Our target is a nucleotidyltransferase-like protein from Thermomonosporaceae.

Target sequence: MLASGVTPAFGTDGHLPCGRYRVDMEAAYDLLVGADRFKSSATRPHLWRNLTIYLLVFDDLEREYAGILGGCSIIHNLWIGGSFVSTKNEPDDIDLTVFTDAEAIDALKNKPGSGWIKDAFNRDKIQVRYGLDPHQVNYVAVPRVFRPTDMTLRERDYFRDRGRFDDWWQRTHPPGTVDKQAPTVESCVPARGYLEVTL

Starting nanobody, numbered sequentially along the chain: QVQLVESGGGLVQPGGSLRLSCAASRSIYDFYPVGWYRQAPGKERESVASHRPYGSAKYADSVKGRFTISRDNAKNTVYLQMNSLKPEDTAVYYCTTRVFRSRGDSWGQGTQVTVSS

The predicted pose of the binder on its target:
Amino acid sequence: MLASGVTPAFGTDGHLPCGRYRVDMEAAYDLLVGADRFKSSATRPHLWRNLTIYLLVFDDLEREYAGILGGCSIIHNLWIGGSFVSTKNEPDDIDLTVFTDAEAIDALKNKPGSGWIKDAFNRDKIQVRYGLDPHQVNYVAVPRVFRPTDMTLRERDYFRDRGRFDDWWQRTHPPGTVDKQAPTVESCVPARGYLEVTL
Amino acid sequence: QVQLVESGGGLVQPGGSLRLSCAASRSIYDFYPVGWYRQAPGKERESVASHRPYGSAKYADSVKGRFTISRDNAKNTVYLQMNSLKPEDTAVYYCTTRVFRSRGDSWGQGTQVTVSS
Repeated sequence: MLASGVTPAFGTDGHLPCGRYRVDMEAAYDLLVGADRFKSSATRPHLWRNLTIYLLVFDDLEREYAGILGGCSIIHNLWIGGSFVSTKNEPDDIDLTVFTDAEAIDALKNKPGSGWIKDAFNRDKIQVRYGLDPHQVNYVAVPRVFRPTDMTLRERDYFRDRGRFDDWWQRTHPPGTVDKQAPTVESCVPARGYLEVTL
Repeated sequence: QVQLVESGGGLVQPGGSLRLSCAASRSIYDFYPVGWYRQAPGKERESVASHRPYGSAKYADSVKGRFTISRDNAKNTVYLQMNSLKPEDTAVYYCTTRVFRSRGDSWGQGTQVTVSS
């Protein structure tokens, strides 16, 4: 796993090495859109544009309600996975996990414009409008040493959902497998990496 | 992160024109909204023009029809063309790019525009 601040490279199998790679938006763009390998891609610049527009709507809300939010952001970070994080030249969409701050969401309930937060995770509408496939995970900070029995329900849900997507974004289909084949112990082994994008 | 350097300000007579430039340290075309703000002495900073990635430009009512924001992506530069200048346009003009998370935008140091006889 590469250290923070080092952009990973695709291997010969067309994937990043297993793991989660922390990058900023600029590094993610350079790897996934701006790289010479993708210079002929039509879909990658288009999808990135739509991702940017999607994120700016959240940023607009953050700026409008900065006083209420006390300096907190609505989005903590993103995970980007799927075929967009591979050497596929023309991916159909961007697969996202969007970590939303649970306290920020609570603070914005019923505020003008906050309906976007629900709309942003209506996968059918977002896929059609933006080409994005977003999955929400409600981020909760846990600034303590704890045991599993010490978790609140919100903390348990956060770790469960985080763990689910950490596993899912590292899976791929082994070469030569038949579509729709049931998962096996072998197919659930991590086989590729994905990006954690800081905003 | 992104460094911005404004230039092109100066002294000009009413009715004249100036073109301000904002050179960025890297491409901002695909990432961030860019904008021009101005601050006249004793007044609060106000938005003049903005341009979202892949979107249209927006202008303050006081400059609409006279000012045009544009960009040259090959040079990583954003421009503000200012025509039909009035004494009321006298201000320090700042280029900015909007960074995600409302903690802070990137700003240049500003360039002075003075419109007087």

Every structure and binding effect we discuss is predicted by computation rather than measured in a laboratory.

## Y32P and D105Q

We begin with a pair of mutations, Y32P and D105Q. The binder's Tyr32, in CDR1, has no consistent contact with the target, while its Asp105, in CDR3, forms a salt bridge with the target's Arg63.

One would expect this mutant to bind more weakly than the starting design. It has no reliable docked structure. Glutamine gives up the negative charge and proline may distort the loop, but we cannot separate those effects. We keep the starting design.

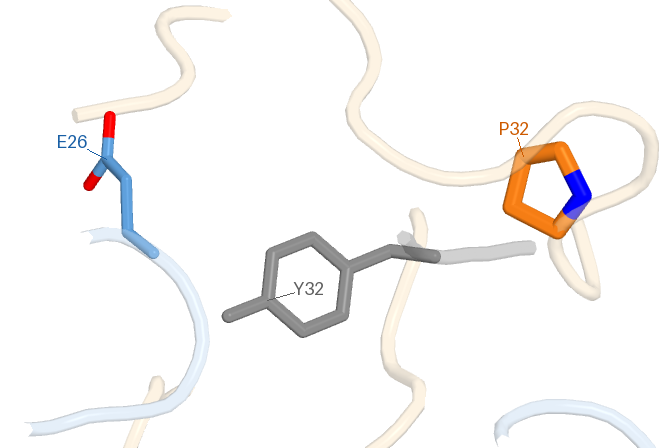
Y32P near the target's Glu26, with the old side chain in gray, the new one in orange and target residues in blue. The close-ups each come from a single predicted structure, whose polar contacts are dashed; the text follows the consensus of the predictions, so the two can differ.

## R52K

Next comes R52K, in CDR2, where the binder's Arg52 makes a salt bridge to the target's Asp60.

This mutation is expected to leave binding about as it is. Lysine makes the same bridge, which suggests that either positive side chain will serve. Arginine stays.

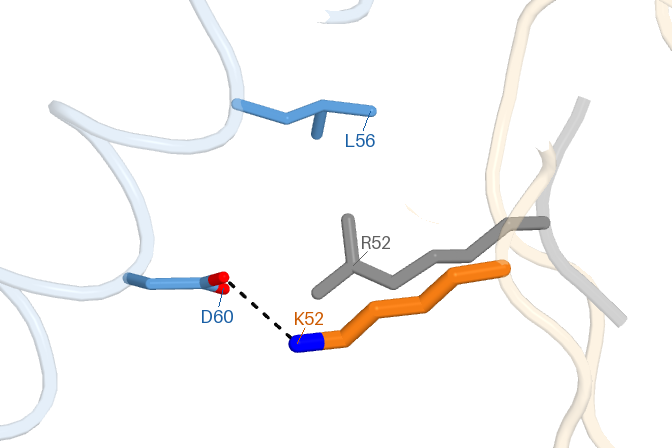
R52K with the target's Leu56 and Asp60.

## F100V

Now consider F100V, in CDR3. The binder's Phe100 rests on a hydrophobic patch formed by the target's Met25, Leu55, Leu56 and Leu199.

The predicted effect on binding is detrimental. The mutant cannot be placed confidently on the target, perhaps because this design relies on the large ring to hold it there. We retain phenylalanine.

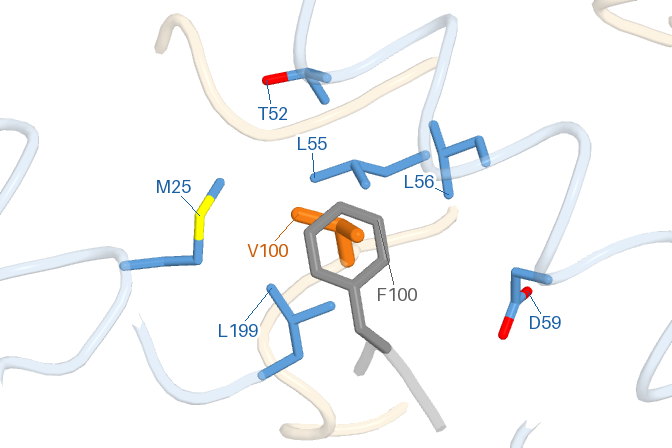
F100V beside the target's Met25, Leu55, Leu56 and Leu199.

## P33I and G55F

This mutant combines P33I in CDR1 with G55F in CDR2. The binder's Pro33 lies against the target's Leu56, and its Gly55 makes no lasting contact.

Following these mutations, the complex is predicted to be more stable. Ile33 and Phe55 both pack against the target's Leu56, and the nanobody shifts its position. The binder's Tyr29 now meets the target's Glu26 and Tyr29 and hydrogen-bonds to its Asp30. Meanwhile, the binder's Arg26 lets go of Glu26 and Asp30, and its Asp105 loses the bridge to Arg63.

Burying more hydrophobic surface around Leu56 plausibly outweighs the lost salt bridges, though neither mutation can take the credit alone. We carry both forward in the best design so far.

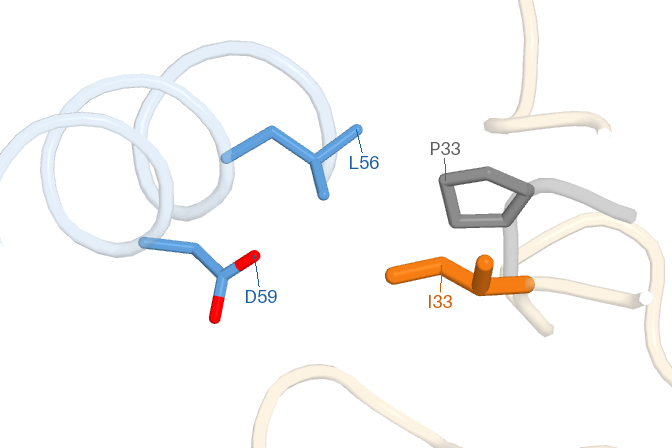
P33I with the target's Leu56 and Asp59.

## P53F

Staying in CDR2, we turn to P53F. The binder's Pro53 sits against the target's Thr52 and Leu56.

One would expect this mutant to bind far more weakly than the best design so far. No dependable binding arrangement emerges. The phenyl ring may be too bulky here, or the loop may need proline's rigidity. We keep Pro53.

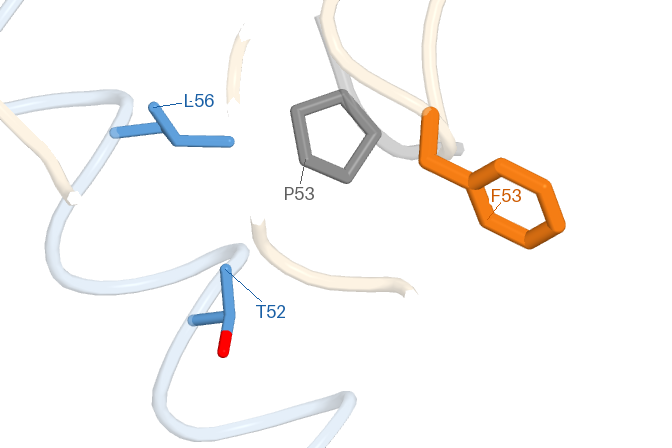
P53F beside the target's Thr52 and Leu56.

## F31I

Back in CDR1, we have F31I. The binder's Phe31 nestles among the target's Met25, Glu26, Tyr29, Trp48 and Thr52.

This mutation is expected to weaken binding greatly, and the mutant's position on the target becomes uncertain. Isoleucine is hydrophobic too, so the likely issue is shape: a branched chain cannot reproduce a flat ring's fit among aromatic neighbors. Phe31 remains.

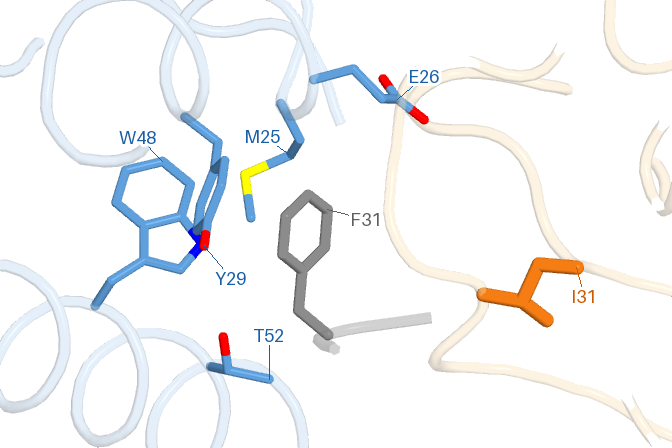
F31I laid onto the earlier design's pose, with the target's Met25, Glu26, Tyr29, Trp48 and Thr52.

## Y32R

Next door is Y32R. In the best design so far, the binder's Tyr32 leans on the target's Glu26 and hydrogen-bonds to it.

The predicted effect on binding is roughly neutral. Arg32 forms a salt bridge with Glu26, apparently trading one useful interaction for another of similar worth. We stay with tyrosine.

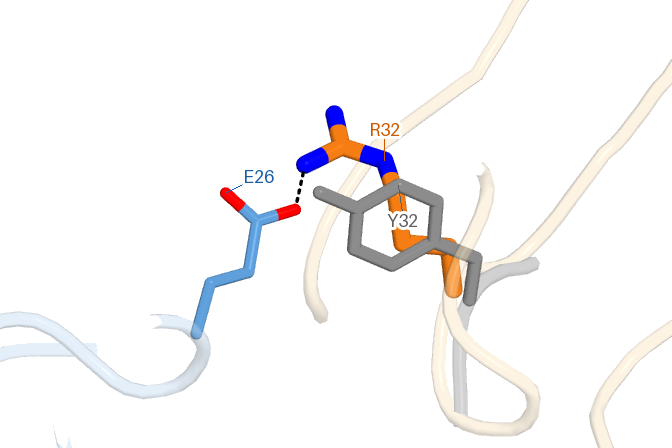
Y32R next to the target's Glu26.

## Y32P and R52E

Here Y32P is paired with R52E. The binder's Tyr32 touches the target's Glu26, as we just saw, and its Arg52 both bridges to Asp60 and hydrogen-bonds to the backbone of Leu56.

Following these mutations, the modelled complex is much less stable, with no trustworthy docking position. Glutamate would put a negative charge near Asp60, and proline could disturb CDR1. Either or both may be responsible, and we adopt neither.

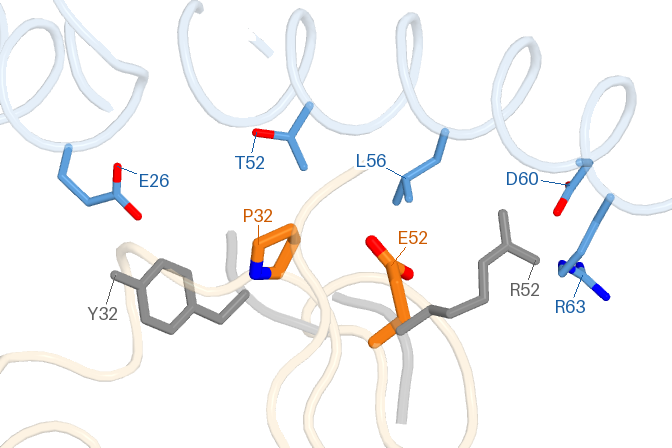
R52E and Y32P laid onto the earlier design's pose, with the target's Glu26, Leu56 and Asp60.

## F31Y and F100Q

Now take F31Y together with F100Q. The binder's Phe31 occupies the site around the target's Tyr29 and Trp48, while its Phe100 covers Met25, Thr52, Leu55, Leu56 and Leu199.

One would expect this mutant to bind much more weakly than the best design so far. It finds no convincing placement. Both mutations bring polar groups into largely hydrophobic surroundings, which is probably costly, although we cannot say how much each contributes. Both phenylalanines stay.

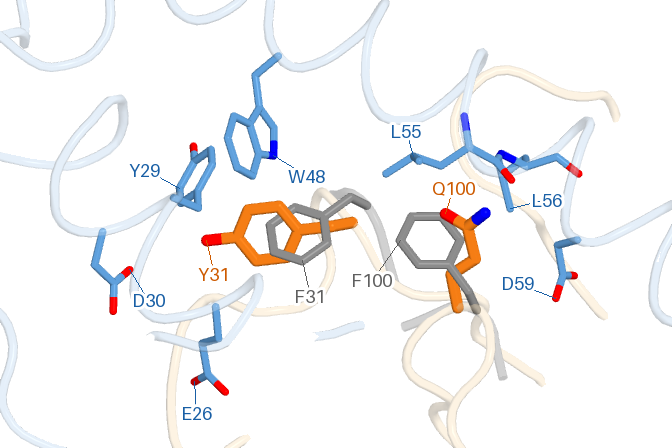
F31Y and F100Q with the target's Tyr29, Trp48, Leu55 and Leu56.

## Y32F

With Y32F, we remove just the hydroxyl from the binder's Tyr32, which packs against and hydrogen-bonds to the target's Glu26.

This mutation is expected to leave binding essentially unchanged. Phe32 keeps the packing without the hydrogen bond, and elsewhere the binder's Arg101 settles against the target's Leu199. The hydroxyl seems dispensable, but with no predicted gain we keep Tyr32.

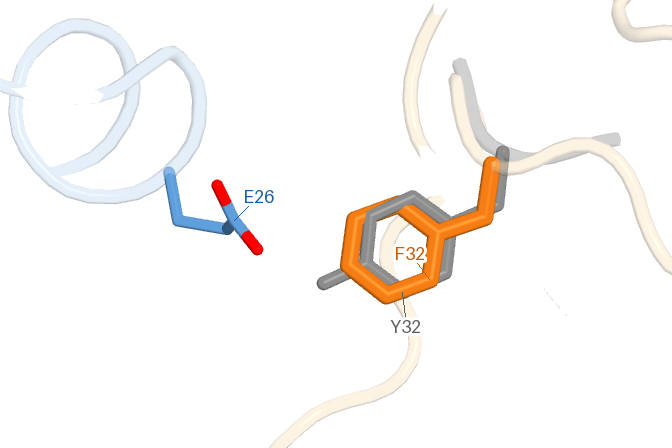
Y32F next to the target's Glu26.

## F100V with Ile33 and Phe55

We return to F100V, now in the design carrying Ile33 and Phe55. The binder's Phe100 spans the target's Met25, Thr52, Leu55, Leu56 and Leu199.

This time the predicted effect on binding is favorable. Val100 touches only Leu55 and Leu56, and the binder's Arg101 loses a hydrogen bond to the backbone of the target's Ile75. Those contacts do not explain the gain. Perhaps the shifted nanobody, with its added hold on Leu56, no longer needs the ring and sits better without it.

Notice that the same mutation has opposite predicted effects in two backgrounds. Val100 joins the best design so far.

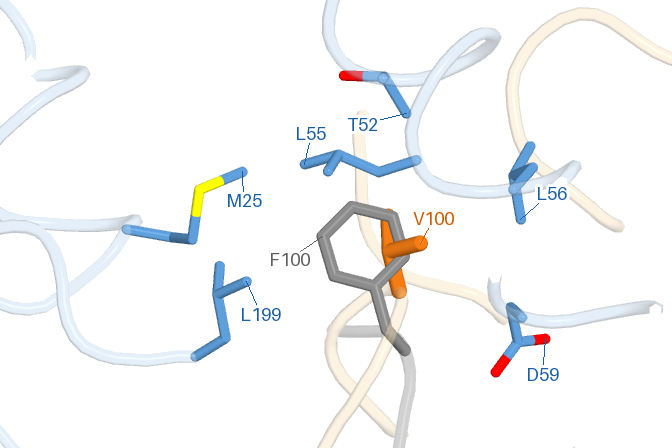
F100V with the target's Met25, Thr52, Leu55, Leu56 and Leu199.

## R101L

One step along CDR3 is R101L. The binder's Arg101 only grazes the target's Asp59, Glu62, Ser73 and Leu199.

Following R101L, the complex is predicted to be more stable. Leu101 tucks in against the target's Leu55, Phe58, Asp59, Glu62, Ile75 and Leu199, and its backbone hydrogen-bonds to Asp59. The binder's Val100 now reaches Asp59 too.

The acidic residues might suggest a home for arginine, but they appear to rim a hydrophobic pocket that leucine fills better. We carry Leu101 forward.

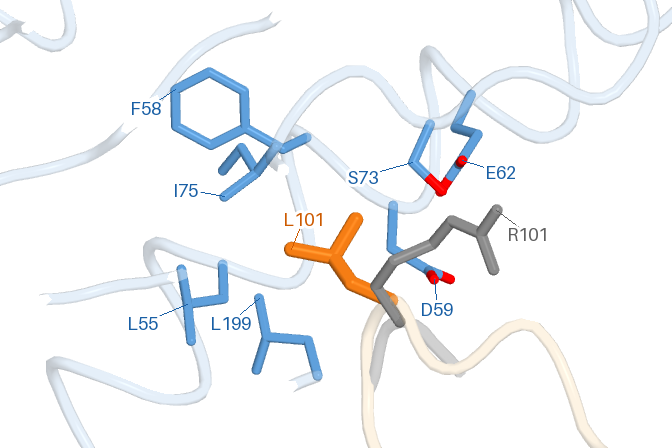
R101L among the target's Leu55, Phe58, Asp59, Glu62, Ile75 and Leu199.

## R52K with Val100 and Leu101

Let us revisit R52K in this background. The binder's Arg52 lies along the target's Leu56 and forms its salt bridge with Asp60.

One would expect this mutant to bind about as tightly as the best design so far. Lys52 preserves both interactions, so a long side chain with a positive tip again seems sufficient. We retain arginine.

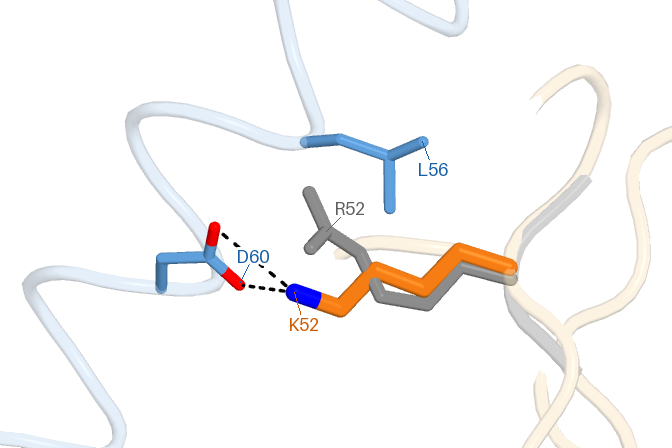
R52K beside the target's Leu56 and Asp60.

## A57P

Farther along CDR2 comes A57P. The binder's Ala57 has no persistent contact with the target.

This mutation is expected to make little difference to binding. Pro57 also stays clear of the target, and the backbone presumably accommodates it. We keep alanine.

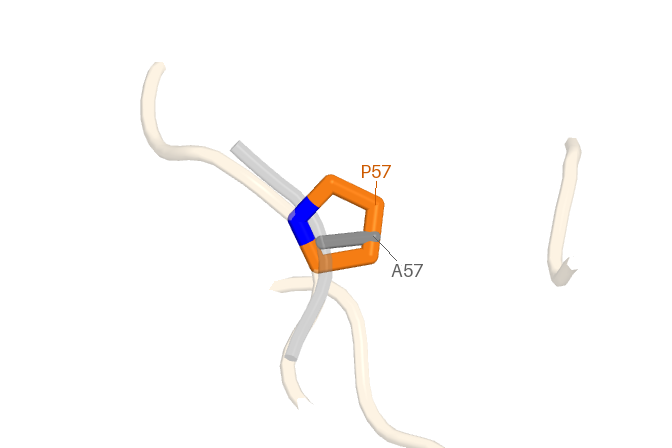
A57P, with no target residue close enough to be drawn.

## Y32N and L101K

Now we combine Y32N with L101K. The binder's Tyr32 packs against and hydrogen-bonds to the target's Glu26, and its Leu101 fills the pocket lined by Leu55, Phe58, Ile75 and Leu199.

The predicted effect on binding is strongly detrimental. Asn32 scarcely reaches Glu26. Lys101 still lies in the pocket and even forms a salt bridge with the target's Glu62, but that may not repay the cost of burying a charge. The shorter side chain at 32 could matter as well, so we cannot single out either mutation. Neither is kept.

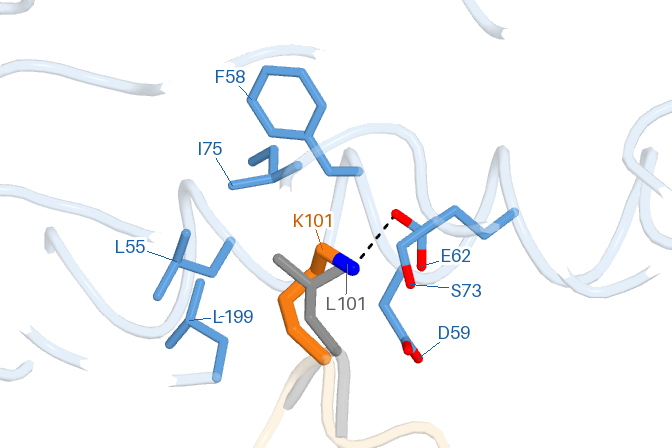
L101K among the target's Leu55, Phe58, Asp59, Glu62, Ile75 and Leu199.

## What this target wants

The best design overall carries P33I, G55F, F100V and R101L. It has a confidently modelled interface and is predicted to bind far better than the starting nanobody.

Final sequence: QVQLVESGGGLVQPGGSLRLSCAASRSIYDFYIVGWYRQAPGKERESVASHRPYFSAKYADSVKGRFTISRDNAKNTVYLQMNSLKPEDTAVYYCTTRVVLSRGDSWGQGTQVTVSS

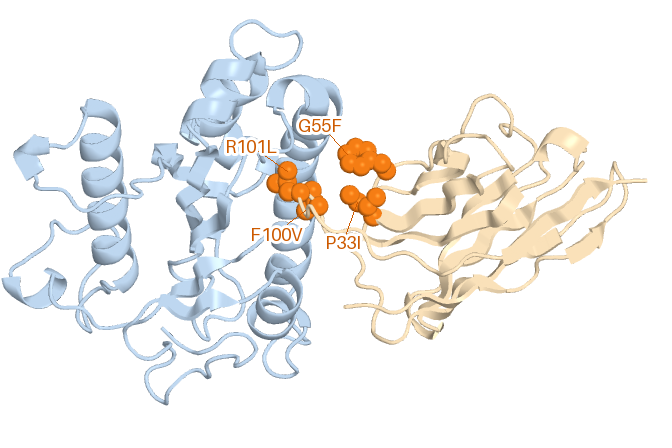
The whole final complex, with the target in pale blue, the binder in pale orange and the side chains that differ from the start as orange spheres.

The predictions favor well-fitted hydrophobic side chains against the target's helices. In the binder, that means phenylalanine at 31 beside the target's Tyr29 and Trp48, and Ile33, Pro53 and Phe55 gathered around its Leu56. In CDR3, they favor leucine at 101 for the pocket by the target's Phe58 and Ile75, and valine at 100, though only with Ile33 and Phe55 in place.

Around that core, the binder's Tyr29 hydrogen-bonds to the target's Asp30, its Tyr54 rests on Arg49, Thr52 and Ile53, and its Arg98 bridges to Asp59. Position 52 accepts arginine or lysine opposite the target's Asp60, and position 32 accepts tyrosine, phenylalanine or arginine, all long enough to reach Glu26.

The predictions argue against isoleucine at 31 and phenylalanine at 53. With less certainty, because these were changed in pairs, they also discourage proline or asparagine at 32, a negative charge at 52, and polar groups at 31 and 100. At 101, they favor filling the hydrophobic pocket over offering a positive charge to its acidic rim.